# Designing a minibinder against the UPF0102 protein GYA46_03635

The target is GYA46_03635, a bacterial protein of the UPF0102 family. Its binding site combines the edge of a β-sheet with neighbouring loops and helices.

Target sequence: MSKAKIEKGARGETAAARFLENLGYTILHRNLRLSHLEIDLVCRDGECLVFVEVKNSPAGNFGHPATWIGSEKQDNLRRAAEAYLQRYPAPGLDIRFDVVTITKGDVEHFPNAF

The starting binder has 81 residues and four helices: MSIKEKIRELIEEKAEINKEAWKLARKQGLREKYGLRIRGLPETEELLKKAEADGNKEIEELAKKVIEIFEEIKRLAEKLQ

Predicted starting complex, target first:
């Protein structure tokens, strides 16, 4: 992967993190790697531990996160969350999965996507 | 209204109802009783099943609505592909 693609992904994650902070979320981890799994953002929103996938939306043909039910990405994020909790237990928190999409600077947030 | 705008409205509605459902489930101790911690769609479906078995009408009604909205989102999203 080229350096430009890596930097573009990091800029998207930064924009997503700023958006979520403005909503009142606390950012706990960014670009966390656990074994071969990775989590773009881990946040706290009140009583909920939130695992966030950040992605660029395809131009002109936005796919809704609901179309990803049962997808490999959904399964991977759920496995990553399980691995996270083994290392960072959060016994008092519920778990939630959000998606944030970035399209030419426009940020969209899909809470509880799957 | 466009399909994309309708989907966004349904997402916002679903998110608020789901938040209410899981907040109520937490207040009633159902996380522990039902062994549920994740607020995802499969877990909301299981929440509904267990609430129906227990006769918990408040949780049942909220969970049903979440699932119904999510199914409508899926139907609309298929039209965009």
């Amino acid at each position: 992967m080229s350096k430009a693609k890596i930097e573009k992904g990091a800029r998207g994650e930064t924009a997503a993190a700023r958006f979520l902070e403005n909503l009142g979320y606390t950012i706990l981890h960014r670009n966390l790697r656990l074994s071969h799994l990775e989590i773009d953002l881990v946040c706290r929103d009140g009583e909920c531990l939130v695992f966030v996938e950040v992605k660029n939306s395809p131009a002109g043909n936005f796919g809704h996160p609901a179309t990803w039910i049962g997808s490999e990405k959904q399964d991977n994020l759920r496995r990553a969350a399980e691995a996270y909790l083994q290392r960072y237990p959060a016994p008092g928190l519920d778990i939630r999965f959000d998606v944030v999409t970035i399209t030419k600077g426009d940020v969209e947030h899909f809470p509880n996507a799957f | 209204m466009s399909i994309k705008e309708k989907i966004r409205e349904l997402i916002e509605e679903k998110a608020e109802i789901n938040k209410e459902a899981w907040k109520l489930a937490r207040k009633q101790g159902l996380r522990e009783k039902y062994g549920l911690r994740i607020r995802g769609l499969p877990e909301t479906e299981e929440l509904l099943k267990k609430a129906e078995a227990d006769g918990n009408k408040e949780i049942e009604e909220l969970a049903k609505k979440v699932i119904e909205i999510f199914e409508e989102i899926k139907r609309l999203a298929e039209k965009l592909q």

Every structure and binding outcome here is a computed prediction, with no assay behind it.

At the start, the binder's first helix lies along target residues Glu108 to Asn112, while its loop at positions 37 to 39 pairs with the target strand around Ile95. Each mutant is built on and compared with the template, meaning the best design so far.

## The first helix

The first mutant changes isoleucine 11 to threonine and tryptophan 22 to phenylalanine, which is predicted to boost binding. The binder's Ile11 packs against target Phe110, whereas the smaller Thr11 also meets His64 and Pro111. At binder position 22, tryptophan makes no lasting contact and phenylalanine only grazes target Asp94. The binder also gains a hydrogen bond from Asn18 to target Asn112, though its Phe70 leaves target Ile69. Smaller side chains may let the helix settle closer, but neither replacement can take the credit alone. Both are carried forward in the new template.

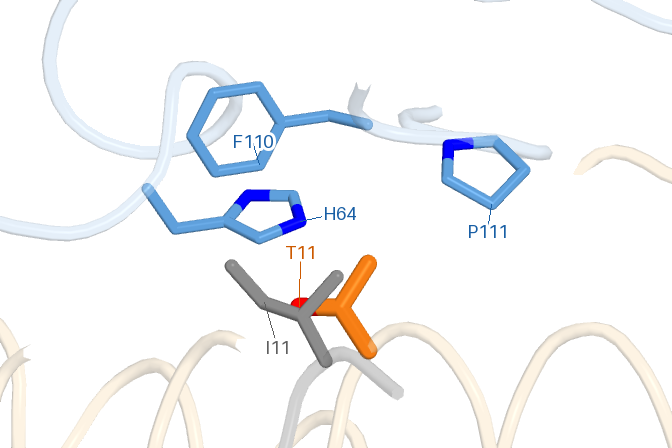
Isoleucine 11 to threonine beside target His64, Phe110 and Pro111, with the old side chain gray, the new one orange and target residues blue. Dashes in these pictures mark polar contacts in a single prediction; the text counts only contacts that most of the models share.

## The loop along the sheet edge

Changing both arginine 37 and arginine 39 to phenylalanine lowers predicted affinity. The binder's Arg37 hydrogen bonds to the backbone of target Ala90 and Leu93 and packs on Ile95, while its Arg39 forms a salt bridge with target Asp94. The phenylalanines keep the backbone pairing with Ile95 but lose those side-chain interactions. A rigid nonpolar ring is probably a poor substitute in at least one position.

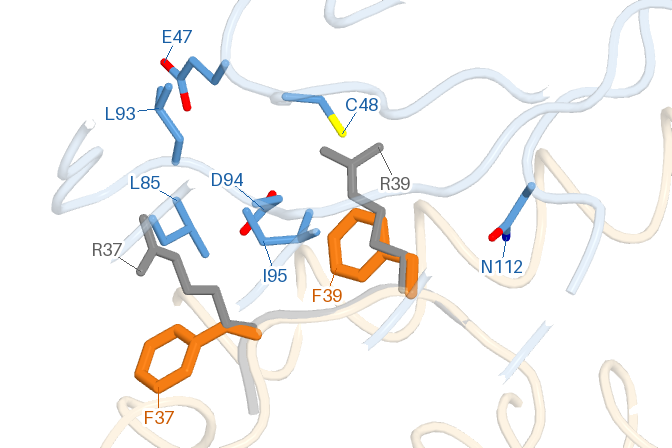
Arginines 37 and 39 to phenylalanine, with target Leu93, Asp94, Ile95 and Asn112.

With arginine 37 to leucine and leucine 41 to asparagine, predicted affinity is far lower. The binder's Leu37 holds no steady contact, even through its backbone, and position 41 is marginal before and after. The binder shifts, pulling its Thr11 and Ala15 off target Phe110 and Pro111. This suggests that the loop helps position the whole interface.

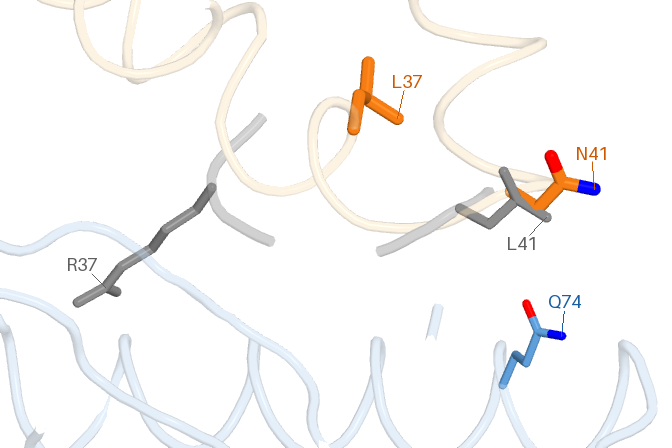
Arginine 37 to leucine and leucine 41 to asparagine near target Gln74, with the old binder laid onto the new pose.

Isoleucine 38 to phenylalanine plus arginine 39 to leucine leaves predicted binding about the same. The binder's Phe38 keeps isoleucine's packing on target Ile95 and Phe97 and extends it to Ala81 and Glu82. Its Leu39 gives up the salt bridge to target Asp94 but preserves the backbone hydrogen bonds. Either the effects cancel or that salt bridge matters little. The template stays unchanged.

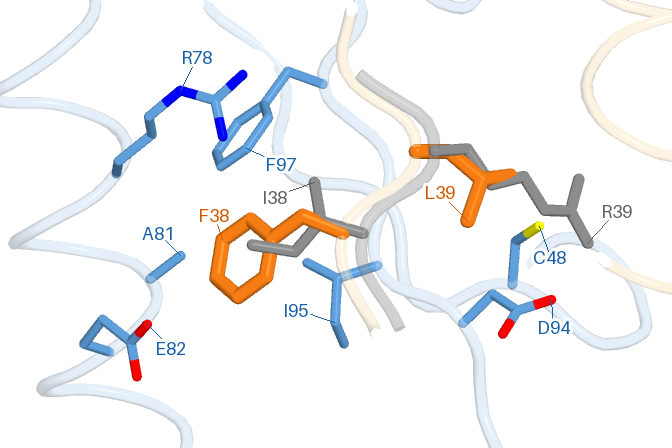
Isoleucine 38 to phenylalanine and arginine 39 to leucine, with target Ala81, Glu82, Asp94, Ile95 and Phe97.

## The helices flanking the loop

The next mutant, arginine 31 to lysine with proline 42 to lysine, has much the same predicted affinity. The binder's Arg31 hydrogen bonds to the backbone of target Gly92 and forms a salt bridge with Asp94, whereas Lys31 only brushes Gly92. Like the proline, the binder's Lys42 packs on target Arg78. It adds a salt bridge to target Asp75, although its positive charge near Arg78 may offset the gain.

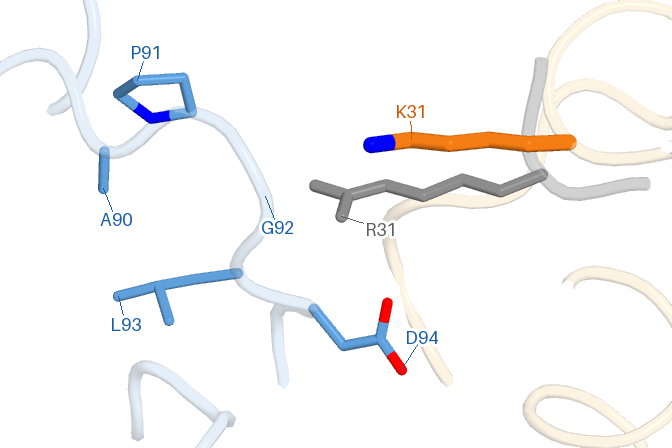
Arginine 31 to lysine, with target Gly92, Leu93 and Asp94.

Arginine 26 to glutamate and proline 42 to aspartate together make little difference to predicted binding. The binder's Arg26 has salt bridges to target Glu47 and Asp94, and Glu26 trades them for a like charge near Asp94. The binder's Asp42 hardly reaches target Arg78. The contacts do not explain why this charge reversal is tolerated.

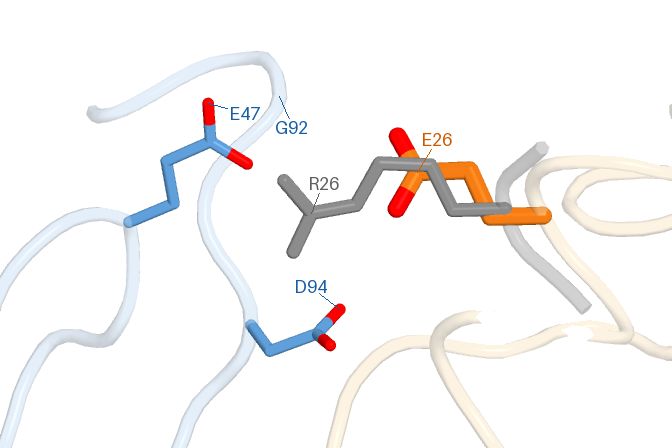
Arginine 26 to glutamate, with target Glu47, Gly92 and Asp94.

## The first helix and the loop together

Combining isoleucine 7 to tyrosine with arginine 37 to leucine is predicted to diminish binding greatly. The binder's Ile7 rests on target Gly63 and His64. In a shifted pose, the larger Tyr7 instead packs on target Pro65, Ala66, Trp68 and Phe110 and makes hydrogen bonds to the target backbone. Meanwhile, the binder's Leu37 again loses the pairing with target Ile95. That recurring loss makes leucine the likelier cause, although tyrosine's bulk may contribute.

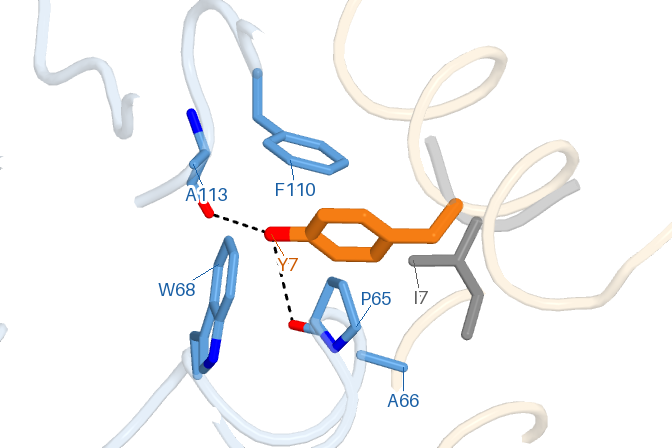
Isoleucine 7 to tyrosine, with target Pro65, Ala66, Trp68, Phe110 and Ala113 and the old binder laid onto the new pose.

For lysine 14 to asparagine with arginine 39 to tyrosine, predicted affinity is essentially unchanged. The binder's Lys14 hydrogen bonds to the backbone of target Asn112, which the shorter Asn14 scarcely touches. Its Tyr39 swaps the salt bridge to target Asp94 for a hydrogen bond, packs on Cys48 and Arg96, and stays paired with Ile95. Position 39 appears to manage without a charge.

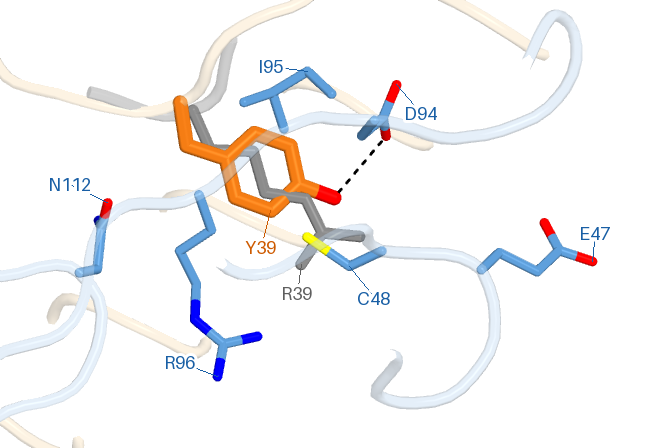
Arginine 39 to tyrosine, with target Cys48, Asp94, Ile95 and Arg96.

Pair lysine 14 to tyrosine with the same arginine 39 to tyrosine, and predicted affinity is lower. The binder's Tyr39 behaves much as before, while its Tyr14 adds packing and hydrogen bonding at target Asn112. However, the binder's Ile7 loses target His64. Comparison with the previous mutant points to position 14, where a large ring may disturb how the helix sits despite its extra contacts.

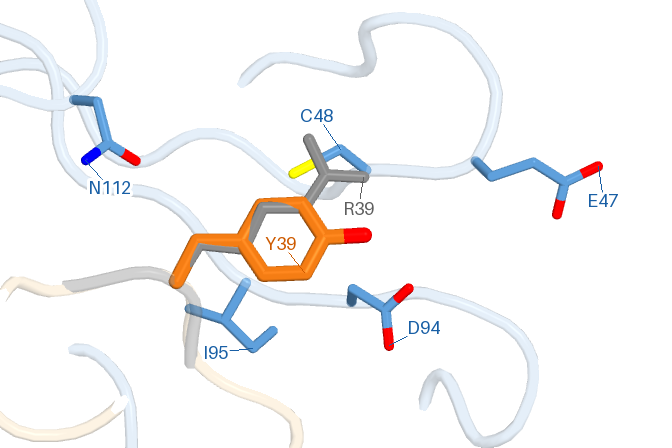
Arginine 39 to tyrosine in the mutant that also has Tyr14, with target Cys48, Asp94, Ile95 and Asn112.

## Charges and contacts around the loop

Arginine 37 to glutamate together with glutamate 43 to isoleucine sharply reduces predicted affinity. Neither new residue keeps a steady contact, and the binder adopts a different pose. Glutamate cannot donate arginine's hydrogen bonds to the target backbone, and isoleucine cannot form the salt bridge from binder Glu43 to target Arg78. Either loss could be responsible.

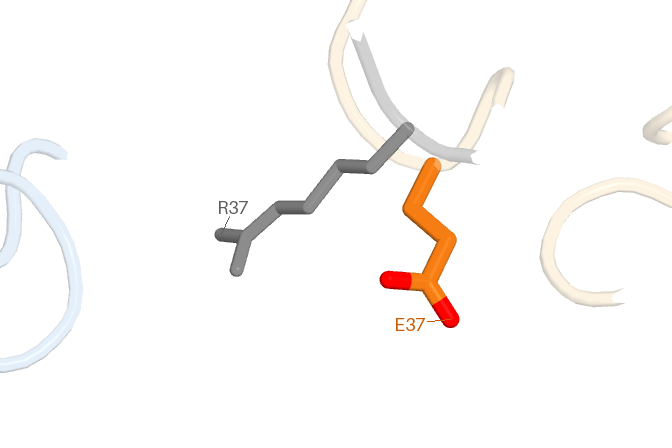
Arginine 37 to glutamate, with the old binder laid onto the new pose and no target residue close enough to draw.

Predicted binding is much weaker with arginine 31 to leucine and proline 42 to aspartate. The binder's Leu31 loses arginine's hold on target Gly92 and Asp94, and its Asp42 loses proline's packing on target Arg78. Since Asp42 is tolerated in an earlier mutant, suspicion falls on Leu31. Lysine is also tolerated at 31 while making little contact, so length or positive charge may matter more than any particular bond.

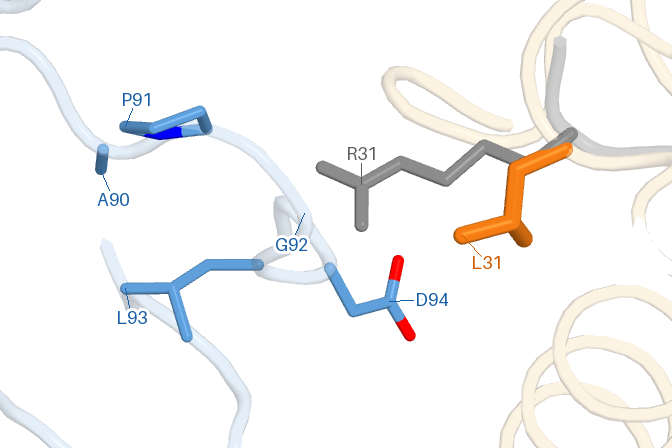
Arginine 31 to leucine, with target Gly92, Leu93 and Asp94.

Arginine 26 to histidine with alanine 77 to glutamine gives no clear change in predicted affinity. The binder's His26 trades arginine's salt bridges for a hydrogen bond and packing with target Asp94. Its Gln77 keeps alanine's packing on target Thr67 and adds a hydrogen bond to it. Such polar contacts may gain little over contact with water, and the template stands.

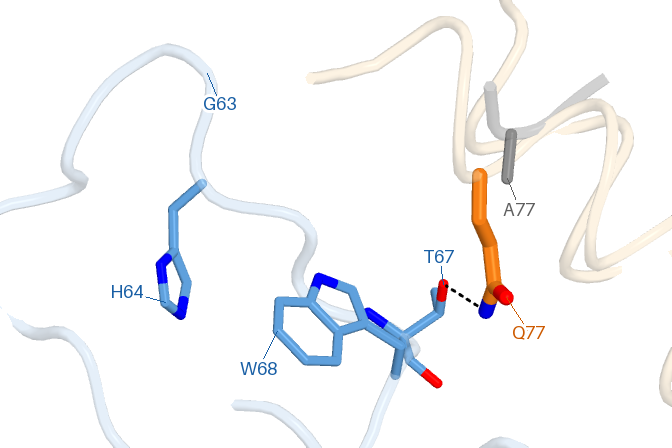
Alanine 77 to glutamine, with target Gly63, His64, Thr67 and Trp68.

## The first helix along the target's tail

Lysine 14 to asparagine combined with asparagine 18 to serine is predicted to boost binding. The binder's Asn14 again gives up lysine's hydrogen bond to target Asn112, while its Ser18 keeps the one that Asn18 makes to that residue. The binder's Phe70 leaves target Ala66 and gains Phe114. Shorter side chains may let the target's tail fit more closely. Asn14 brings no gain alongside Tyr39, so serine or the combination may be what helps. This mutant becomes the template.

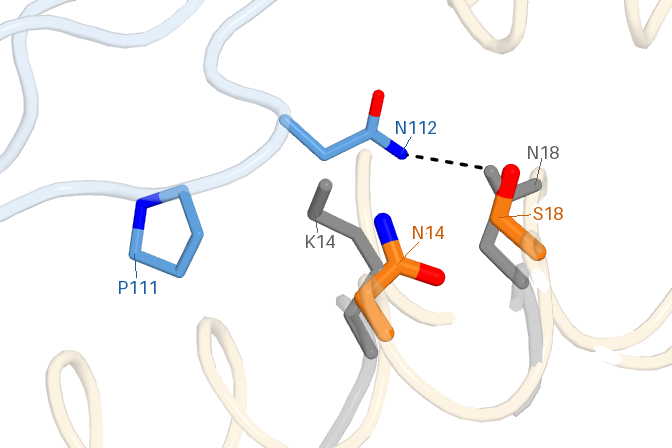
Lysine 14 to asparagine and asparagine 18 to serine, with target Pro111 and Asn112.

Against this template, glutamate 12 to histidine with lysine 74 to asparagine leaves predicted affinity roughly level. Where the binder's Glu12 skims target Pro111, His12 packs on it and hydrogen bonds to the backbone of His109. Binder position 74 loses its faint contact with target Thr67. Losses elsewhere, including the backbone bond from binder Leu41 to target Phe114, may cancel the gain.

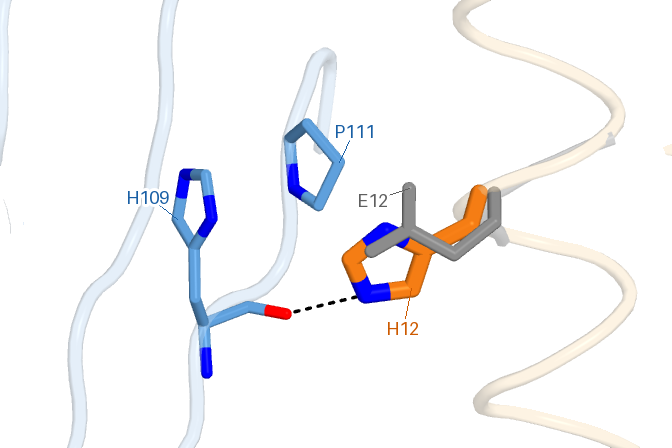
Glutamate 12 to histidine, with target His109 and Pro111.

Isoleucine 7 to asparagine with asparagine 14 to tyrosine is predicted to diminish binding. The binder's polar Asn7 retains little of isoleucine's packing on target Gly63 and His64. Its Tyr14 again packs on and hydrogen bonds to target Asn112, while its Thr11 loses target Pro111. This fits the idea that bulk at 14 unseats the helix, though weaker packing at 7 could matter too.

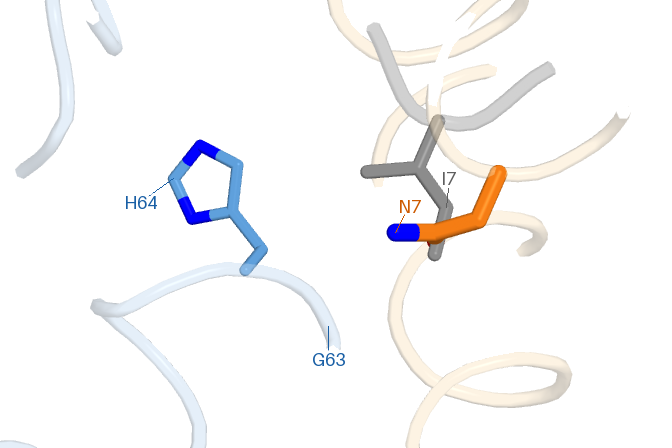
Isoleucine 7 to asparagine, with target Gly63 and His64.

Alanine 15 to proline and lysine 74 to glycine bring a steep fall in predicted affinity. The template's Ala15 packs on target Pro111 and its Lys74 grazes target Thr67, but the mutant cannot be placed reliably on the target. Both replacements lie in helices, which proline tends to kink and glycine to loosen, so damage to the fold is plausible.

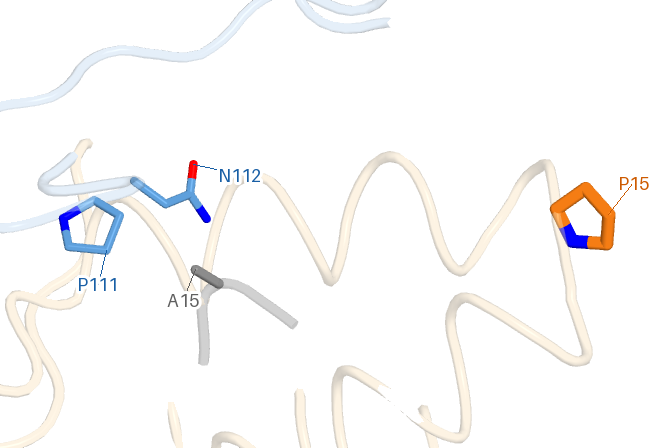
Alanine 15 to proline near target Pro111 and Asn112, with the mutant laid onto the template's pose.

When asparagine 14 to tyrosine accompanies phenylalanine 22 to lysine, predicted affinity is far lower. The binding arrangement is too uncertain to read contacts from, and the template barely uses either position to touch the target. Tyr14 is already suspect, and putting a charge in place of Phe22 might also disrupt the binder's own packing.

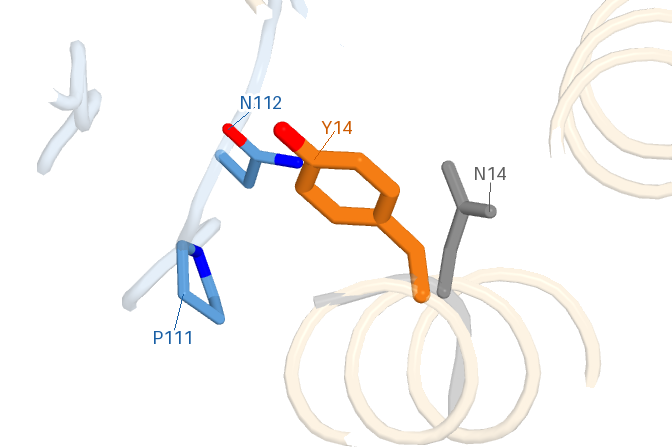
Asparagine 14 to tyrosine near target Pro111 and Asn112, with the mutant laid onto the template's pose.

## The loop and the fourth helix

Arginine 37 to methionine with isoleucine 73 to leucine leaves predicted binding about where it is. The binder's Met37 loses the hydrogen bonds to target Ala90 and Leu93 but keeps both backbone pairing and packing with Ile95. Its Leu73 packs on target His64 just as isoleucine does. Phenylalanine, leucine and glutamate at 37 all fail to hold that packing, so a long, flexible side chain with a nonpolar stretch seems more important than arginine's charge.

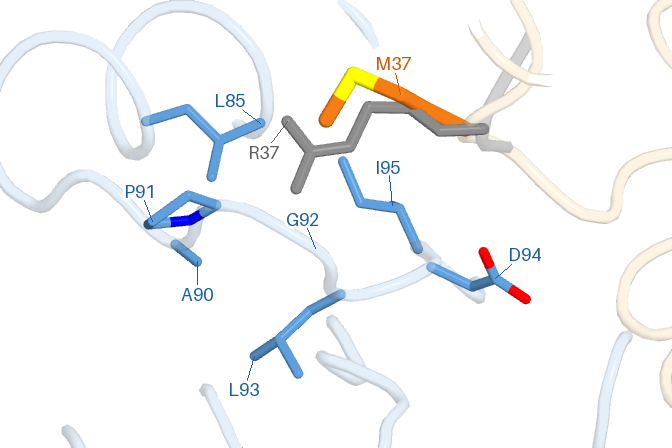
Arginine 37 to methionine, with target Ala90, Leu93, Asp94 and Ile95.

## What this target wants from a binder

The best design carries isoleucine 11 to threonine, lysine 14 to asparagine, asparagine 18 to serine and tryptophan 22 to phenylalanine. Its predicted affinity is far higher than that of the starting binder, and its interface is modelled with confidence.

Final sequence: MSIKEKIRELTEENAEISKEAFKLARKQGLREKYGLRIRGLPETEELLKKAEADGNKEIEELAKKVIEIFEEIKRLAEKLQ

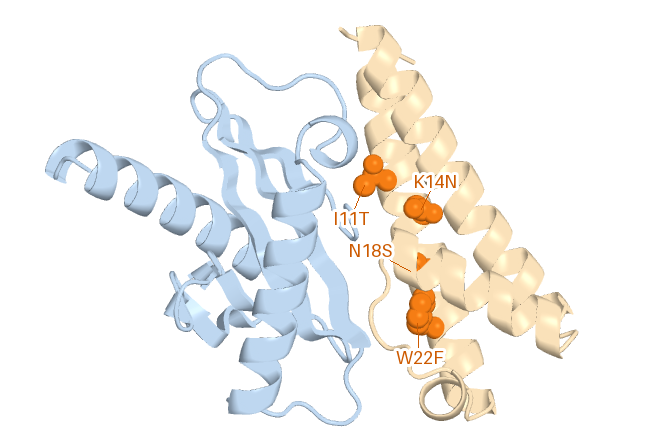
The final complex, with the target pale blue, the binder pale orange and side chains that differ from the start as orange spheres.

The predictions favor a binder loop paired backbone to backbone with target Ile95. That means arginine or methionine at binder position 37 and a hydrophobic residue at 38 against target Ile95 and Phe97, while 39 can accept leucine or tyrosine. Nearby, they favor a long, positive side chain at binder position 31 facing target Gly92 and Asp94. The binder's Glu43 is worth keeping opposite target Arg78, though its contribution is never isolated.

Along the binder's first helix, the predictions favor compact side chains: Thr11 and Ala15 against target Pro111, and Asn14 and Ser18 beside target Asn112. The binder's Ile7 and Ile73 supply nonpolar packing on target His64.

Judging by these paired replacements, the things to avoid in the binder are leucine, glutamate or phenylalanine at 37, leucine at 31, tyrosine at 14, and proline or glycine within the helices. Extra contacts alone do not reliably raise predicted affinity, and keeping the loop paired and the first helix seated appears to count for more.